Engineer: The target is a PH domain-containing protein from Actinoplanes regularis, and the binder is a nanobody. Both chains are numbered sequentially from the first residue shown.

Target sequence: MHDGKTDGDSFTTRGGVAFVDRAATPQRLEPAPAGGWYVTWPFARLRVDAHGVEIASMFGDVTVTRDNLVSISRFRRVPVLSDGFKFVVADRDDAVVFWALNPSTVLRRLREHHWPVRGDA

Starting nanobody: QVQLQESGGGLVQAGDSLRLSCTTSGSISSILITGWFRQAPGEEREFGASIDYRGRTDYADSVKGRFTISRDNAKNTVYLQMNSLKAEDTAVYYCAALVLEDPRTGLAVAYWGQGTQVTVSS

In silico complex, binder last:
Amino acid sequence: MHDGKTDGDSFTTRGGVAFVDRAATPQRLEPAPAGGWYVTWPFARLRVDAHGVEIASMFGDVTVTRDNLVSISRFRRVPVLSDGFKFVVADRDDAVVFWALNPSTVLRRLREHHWPVRGDA
Amino acid sequence: QVQLQESGGGLVQAGDSLRLSCTTSGSISSILITGWFRQAPGEEREFGASIDYRGRTDYADSVKGRFTISRDNAKNTVYLQMNSLKAEDTAVYYCAALVLEDPRTGLAVAYWGQGTQVTVSS
Repeated sequence: MHDGKTDGDSFTTRGGVAFVDRAATPQRLEPAPAGGWYVTWPFARLRVDAHGVEIASMFGDVTVTRDNLVSISRFRRVPVLSDGFKFVVADRDDAVVFWALNPSTVLRRLREHHWPVRGDA
Repeated sequence: QVQLQESGGGLVQAGDSLRLSCTTSGSISSILITGWFRQAPGEEREFGASIDYRGRTDYADSVKGRFTISRDNAKNTVYLQMNSLKAEDTAVYYCAALVLEDPRTGLAVAYWGQGTQVTVSS
């Protein structure tokens, strides 16, 4: 059973996105210093393949590459009403959190393409 | 607060066309995007098509070229014209709208209709 549109060596799914402070945690969610955006499911999109991770919404696209990646970590809200992934990349001042209805599928696809995912943020 | 009402679903044969309608009401000037999503039994809900407030459209690869999304602002209605229907298109079709709830914080929230069944027999 596919979780979203799977097309061989590429995985795409819908979710939500928030632009947050790099130091944000699920318990202390602070918006990005230049202004934050929070978009609920399903109006953000995640695409994962061996070359990159793309996180897209109407408020901007974030492209994660092997060269710019700082970290990917689990980002579980409290109370647990959403479950997601925090991406920190070198050439941005903020972090982007992507959350999905089926986060276990997202985790598996990230690991299948050898994207390192830390434990809880 | 935005309310969405879908209509136009039904049972059709493969190769047929069908037009779905999504009528919105409430704080409709705050709607940023309206889109159609679908869910087949036992599957996750998937994106079909969307149209934003500027009229820009987007489509999933699986429906591109067969489905057309459009908007009639006078009727507050977004349409999904579905041509060349296939058995694989059988699903409950949901209308959703992304609404700017708080422009000061950038909070945009999705609102959903209740869905309309489309069944395509082969």

Analyst: Every structure and every binding effect discussed here is computed; none of it has been measured in a laboratory.

Engineer: The first candidate is L98M, in CDR3. In the baseline, L98 rests against the target's V39 and F43. What does methionine do there?

Analyst: It is expected to hurt, so the baseline stays as it was. The model gives no reliable placement for M98, so its contacts can't be read. Both side chains are nonpolar, and the contacts don't explain the loss.

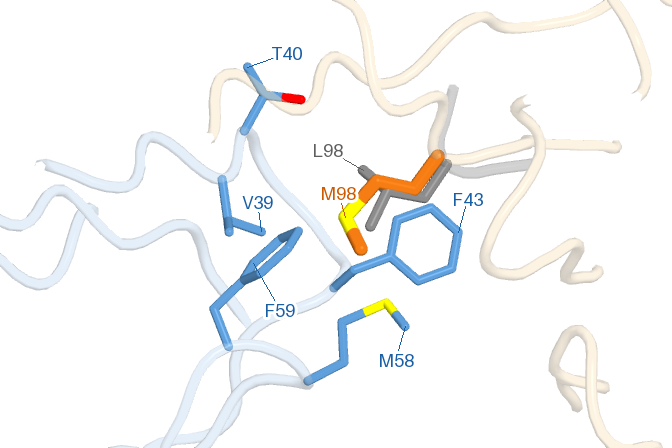
Close-up of L98M with the target's V39, T40, F43, M58 and F59; the old side chain is gray, the new one orange and the target's residues blue. Each close-up shows one of several predicted models, with close polar atoms joined by dashes; the text follows the consensus of the predictions, so the two can differ.

Engineer: Next is G106A, also in CDR3. G106 has no side chain, but its backbone hydrogen-bonds with the backbone of the target's Y38. Does a methyl group there matter?

Analyst: No real change is expected, and the baseline is kept. A106 holds the backbone bond to Y38 and adds a touch against the target's W37. A methyl group is small, so it probably adds too little nonpolar surface to count.

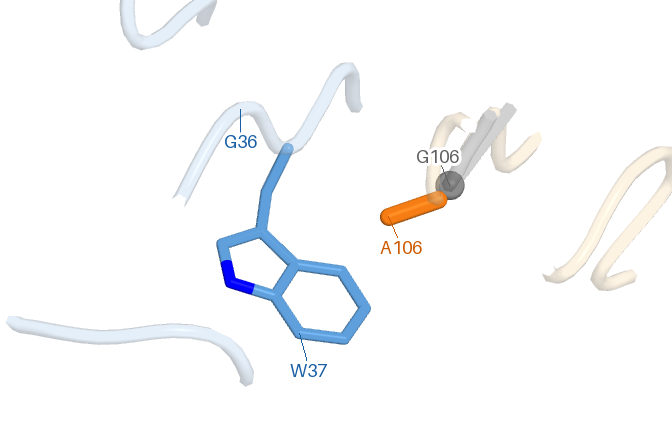
Close-up of G106A beside the target's G36 and W37.

Engineer: This candidate carries three CDR3 mutations, P103I/G106S/A108F. P103 has no lasting contact with the target. G106 pairs through its backbone with Y38, and A108 does the same with Y38 and T40. How does the set fare?

Analyst: Together the three are expected to hurt, and the baseline doesn't change. None of the new residues is placed reliably, so the contacts can't say which one is at fault. The large phenylalanine at 108 may be hard to fit where alanine sat, but that is only an inference.

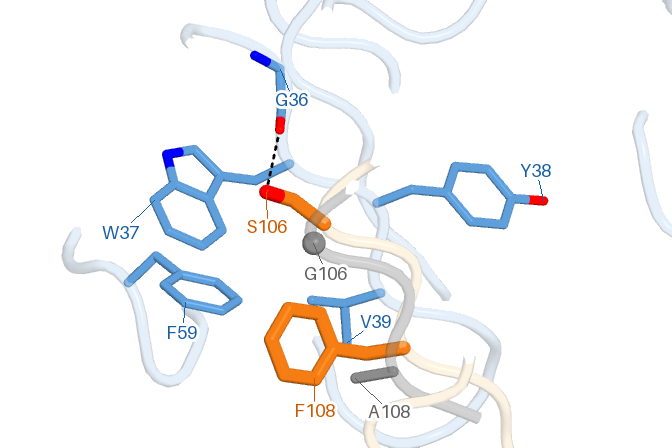
Close-up of A108F and G106S with the target's G36, W37, Y38, V39 and F59.

Engineer: Now CDR2, with Y53F. Y53 only grazes the target's M58. What happens when the tyrosine loses its hydroxyl?

Analyst: The mutation is expected to help, and F53 joins the baseline. The phenylalanine now sits firmly against M58. A likely reason is polarity: without the hydroxyl, the ring is a more purely nonpolar partner for the methionine.

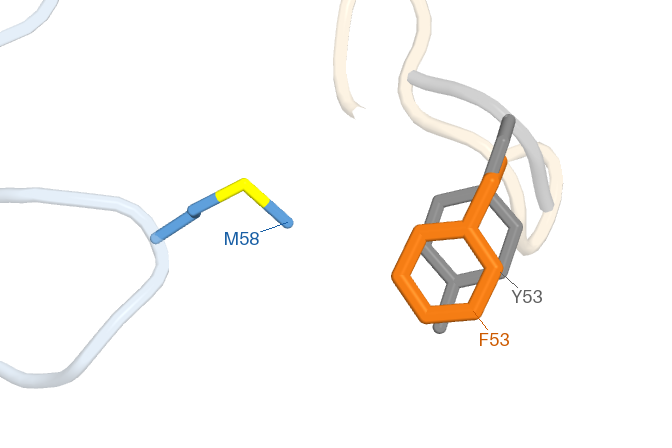
Close-up of Y53F beside the target's M58.

Engineer: With F53 in place, the next candidate is T105N/G106F/A110S, all in CDR3. T105 skims the target's G36 and Y38. G106 pairs with Y38 through its backbone. A110 makes a backbone hydrogen bond to T40 and rests against F43. What does the trio do?

Analyst: As a set, it is expected to help, and all three mutations are carried forward. F106 keeps the backbone pairing with Y38 and spreads over G35, G36 and W37. S110 keeps the contacts of A110, while its side chain adds hydrogen bonds to T40 and to the backbone of T40 and W41. N105 merely skims G36.

Nearby, the binder's L100 now meets W37 and L107 meets Y38, though V109 lets go of T40. The gain plausibly comes from added aromatic surface and added polar contacts, but this candidate can't divide the credit among the three.

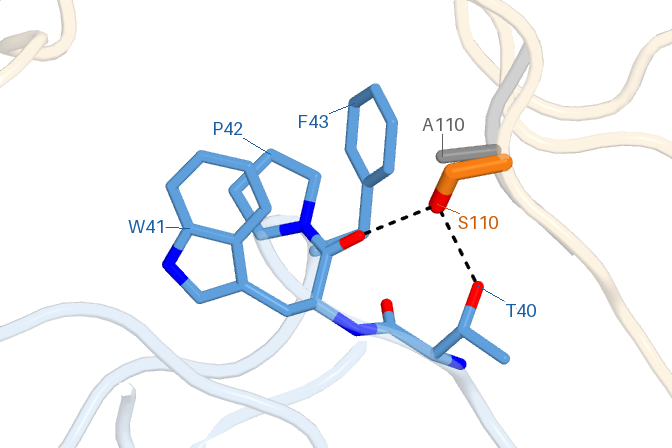
Close-up of A110S with the target's T40, W41, P42 and F43.

Engineer: Back to CDR2 for S50E. S50 has no steady contact with the target. Does a negative charge find anything to do?

Analyst: It is expected to help, so E50 enters the baseline. The glutamate forms a salt bridge with the target's R14. Opposite charges attract, which is the probable reason an idle position becomes a useful one in the model.

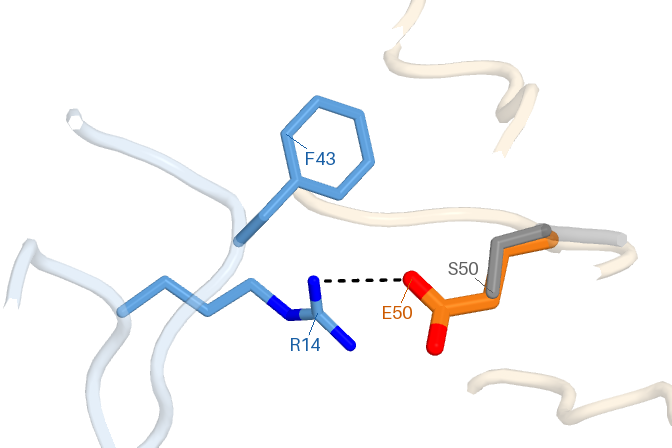
Close-up of S50E with the target's R14 and F43.

Engineer: Position 110 comes up again, now as S110F. S110 hydrogen-bonds to T40 through both backbone and side chain, reaches the backbone of W41, and rests against F43. Could a large ring do better beside F43?

Analyst: The mutation is expected to hurt badly, and S110 stays. The model can't place F110 with confidence, so no new contacts can be listed. Phenylalanine is much bulkier than serine and can't make its side-chain hydrogen bonds; either difference could account for the drop.

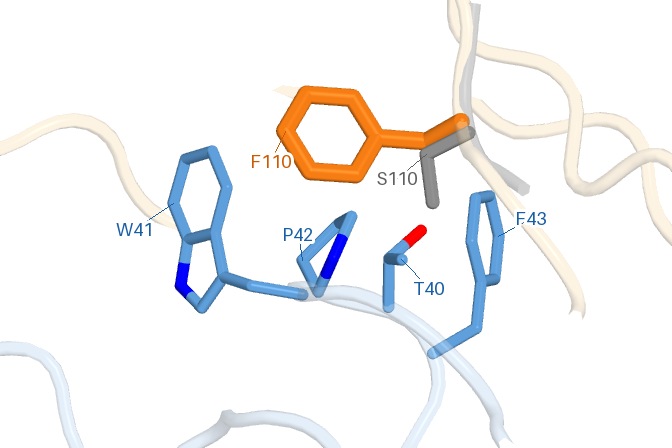
Close-up of S110F, laid onto the earlier design's pose, with the target's T40, W41, P42 and F43.

Engineer: Here is another triple in CDR3: F106M/A108P/S110G. F106 covers G35, G36 and W37 and pairs with Y38. A108 pairs through its backbone with Y38 and T40. S110 has the hydrogen bonds just described. What is the combined effect?

Analyst: The combination is expected to hurt by a wide margin, and the baseline is unchanged. All three replacements lack a dependable placement. Proline restricts backbone hydrogen bonding, so A108P is a reasonable suspect, but the blame can't be assigned to one mutation.

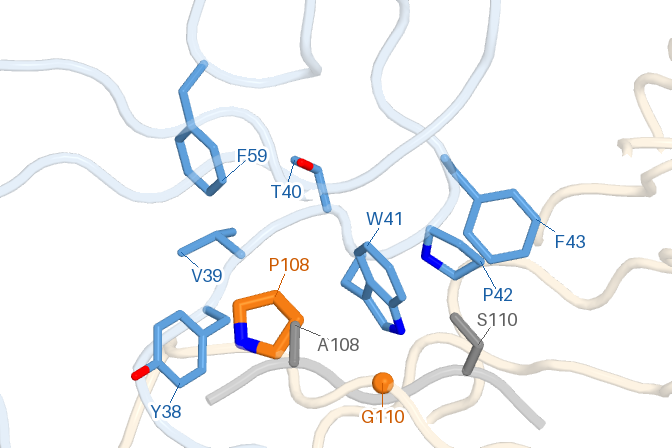
Close-up of S110G and A108P with the target's Y38, V39, T40, W41, P42, F43 and F59.

Engineer: Then take position 106 alone, with F106L. The phenylalanine lies against G35, G36 and W37, and its backbone pairs with Y38. Is a nonpolar side chain without a ring enough?

Analyst: Apparently not: F106L is expected to hurt, so F106 remains. Yet L106 touches the same three residues and keeps the backbone pairing, so the list of contacts doesn't explain the result. The missing aromatic ring, set against a tryptophan, is a possible reason.

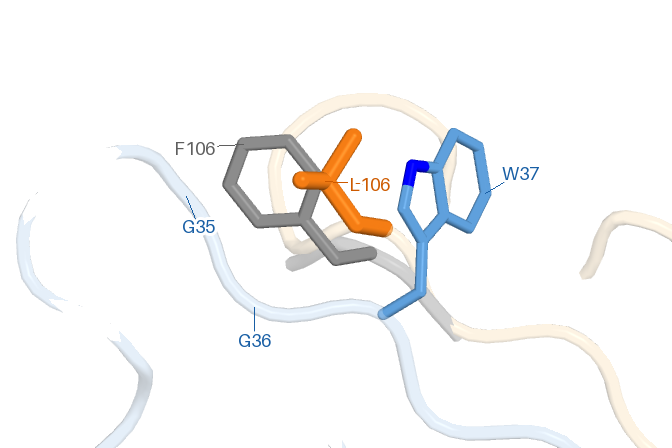
Close-up of F106L beside the target's G35, G36 and W37.

Engineer: The next candidate is F106G/A108P/S110M. It removes the ring that covers G35, G36 and W37, puts proline where A108 pairs with Y38 and T40, and replaces the serine that hydrogen-bonds to T40 and W41. What is predicted?

Analyst: A severe loss; the set is expected to hurt, and none of it is kept. Again the model offers no trustworthy position for the new residues. M110 can't supply serine's side-chain hydrogen bonds, and G106 has no side chain to cover W37, but their separate costs are unknown.

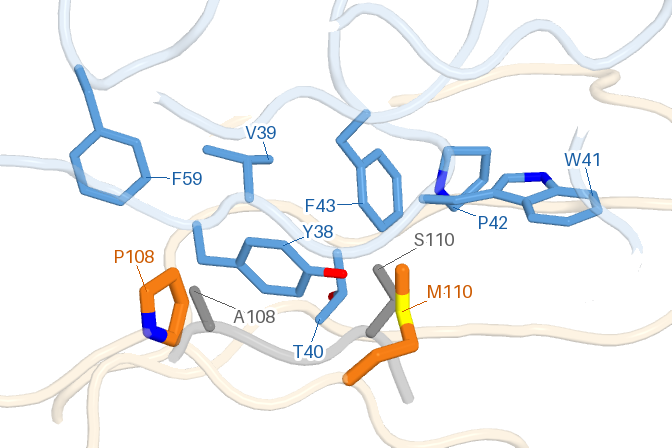
Close-up of S110M and A108P with the target's Y38, V39, T40, W41, P42, F43 and F59.

Engineer: Position 98 returns as L98P. L98 still rests against V39 and F43. Can proline, also nonpolar, take over?

Analyst: It is expected to hurt greatly, and L98 stays. P98 still meets V39 and F43, but the whole binding pose shifts. The binder's R54, V99 and D102 gain hydrogen bonds to M58, T40 and Y38, while L32 loses F59, L100 loses W37 and F106 loses G35.

Proline is more rigid than leucine and may disturb the loop. The mixed contact changes alone don't account for so large a drop.

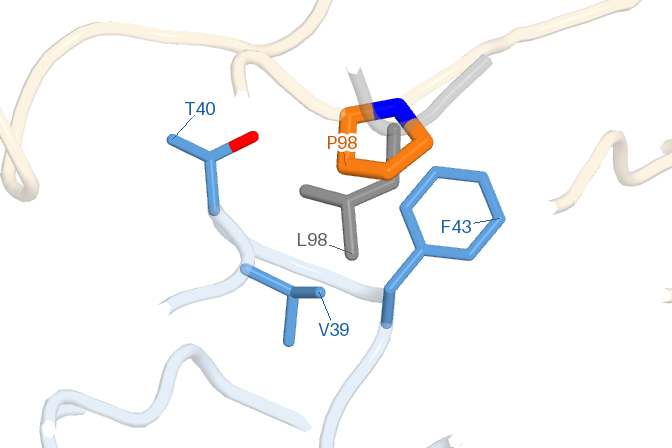
Close-up of L98P, with the old binder laid onto the new pose, and the target's V39, T40 and F43.

Engineer: Now L100R, in the same loop. L100 lies against the target's W37. What if a long, positively charged side chain replaces it?

Analyst: This one is expected to hurt severely, so the baseline keeps L100. R100 finds no steady contact on the target, and the touch with W37 is gone. Swapping a nonpolar side chain for a charged one probably costs the nonpolar contact without earning a new partner.

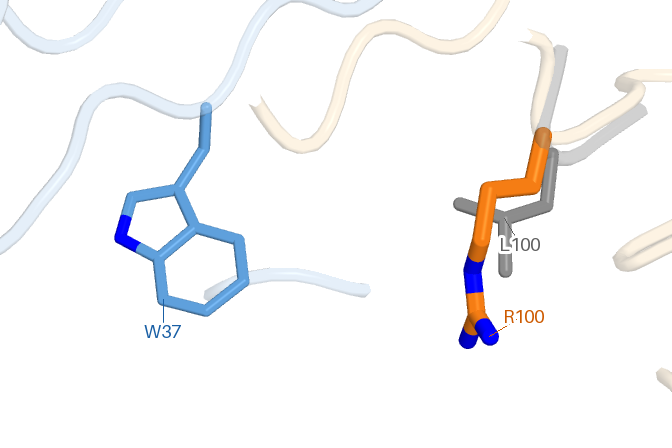
Close-up of L100R beside the target's W37.

Engineer: Position 106 again, this time F106Y. The phenylalanine covers G35, G36 and W37 and pairs with Y38 through its backbone. Does an added hydroxyl change anything?

Analyst: The outcome is expected to be about level, and F106 is retained. Y106 makes the same contacts, including the backbone pairing. Since the aromatic ring is preserved, the hydroxyl seems neither to earn nor to cost much.

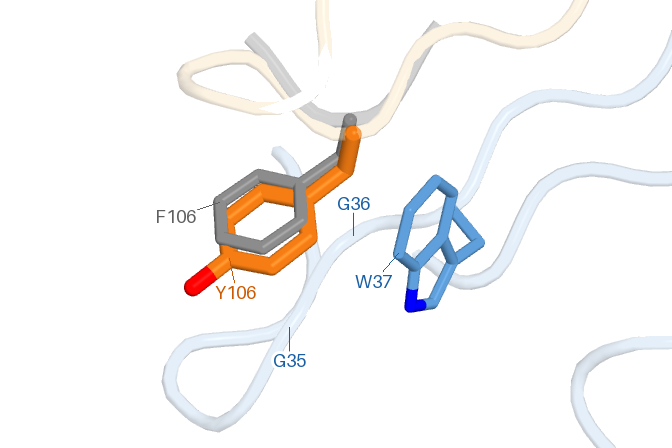
Close-up of F106Y beside the target's G35, G36 and W37.

Engineer: Next, L107E. L107 rests against the target's Y38. Would a negative charge be tolerated there?

Analyst: It is expected to hurt, and L107 is kept. E107 only skims W37 and Y38. The binder's R45 picks up W41 and V109 recovers T40, but these gains don't seem to compensate. A charged side chain is likely a poorer match for this contact than nonpolar leucine.

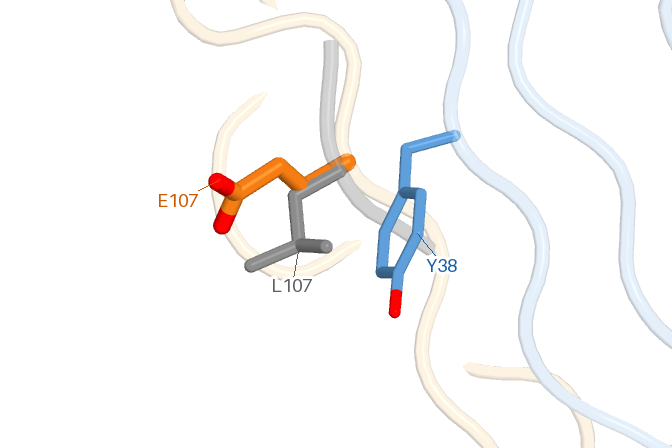
Close-up of L107E beside the target's Y38.

Engineer: What about A108L on its own? A108 makes backbone hydrogen bonds with both Y38 and T40, and its side chain is small.

Analyst: A large loss is predicted: A108L is expected to hurt, and A108 remains. L108 gains nonpolar contact with V39 and F59 but keeps only the pairing with Y38, not T40. L32 also loses F59. The extra bulk probably costs more in existing contacts than it brings.

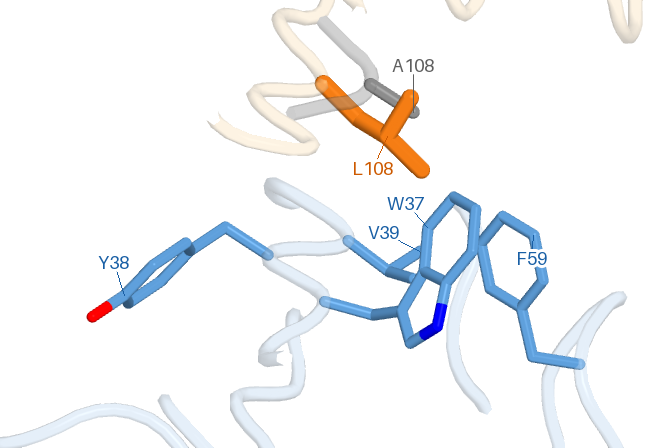
Close-up of A108L with the target's W37, Y38, V39 and F59.

Engineer: One more at position 106: F106T. The phenylalanine touches G35, G36 and W37, with its backbone paired to Y38. Can a small, partly polar side chain replace it?

Analyst: It is expected to hurt, leaving the baseline intact. T106 gains a side-chain hydrogen bond to the backbone of G36 and keeps W37 and the Y38 pairing, but it no longer rests against G35. Threonine is smaller and has no ring, so it likely covers this surface less well.

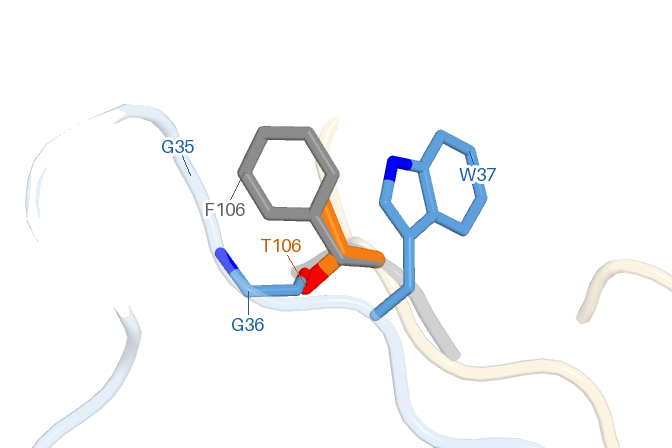
Close-up of F106T beside the target's G35, G36 and W37.

Engineer: Which design stands at the end, and what does it carry?

Analyst: The best is the baseline with S50E, Y53F, T105N, G106F and A110S. It is expected to bind far better than the starting nanobody.

Final nanobody: QVQLQESGGGLVQAGDSLRLSCTTSGSISSILITGWFRQAPGEEREFGAEIDFRGRTDYADSVKGRFTISRDNAKNTVYLQMNSLKAEDTAVYYCAALVLEDPRNFLAVSYWGQGTQVTVSS

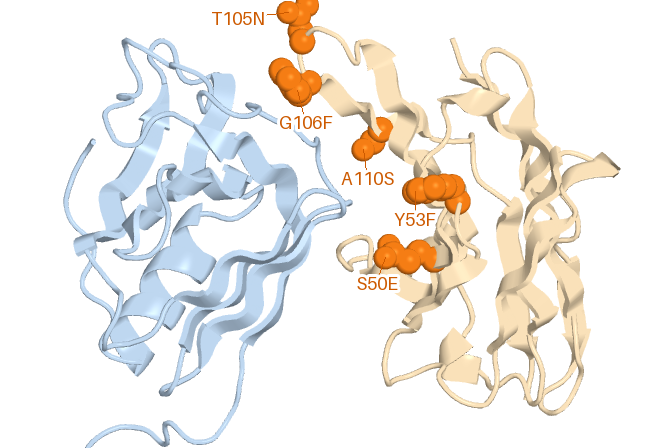
The whole final complex, with the target pale blue, the binder pale orange, and the side chains that differ from the start shown as orange spheres.

Engineer: So what does this target want from a binder?

Analyst: The predictions favor a CDR3 that combines nonpolar side chains with backbone pairing. Leucine suits position 98, against V39 and F43; methionine and proline both look worse. Leucine also suits 100, against W37, and 107, against Y38, where the charged replacements tried are unfavorable.

At 106, they favor an aromatic ring over G35, G36 and W37. Phenylalanine and tyrosine come out level, while leucine and threonine fall behind. At 108, a small alanine accompanies the pairing with Y38 and T40; leucine is costly alone, and phenylalanine and proline appear only in losing combinations.

At 110, serine is favored for its hydrogen bonds around T40 and W41. Phenylalanine there is strongly unfavorable, but the benefit of serine over the original alanine was never isolated, nor was any effect of N105.

In CDR2, the predictions favor a negative charge at 50 to meet R14 and a nonpolar ring at 53 to meet M58. The things to avoid are bulk at 108 and 110, charge at 100 and 107, and proline at 98.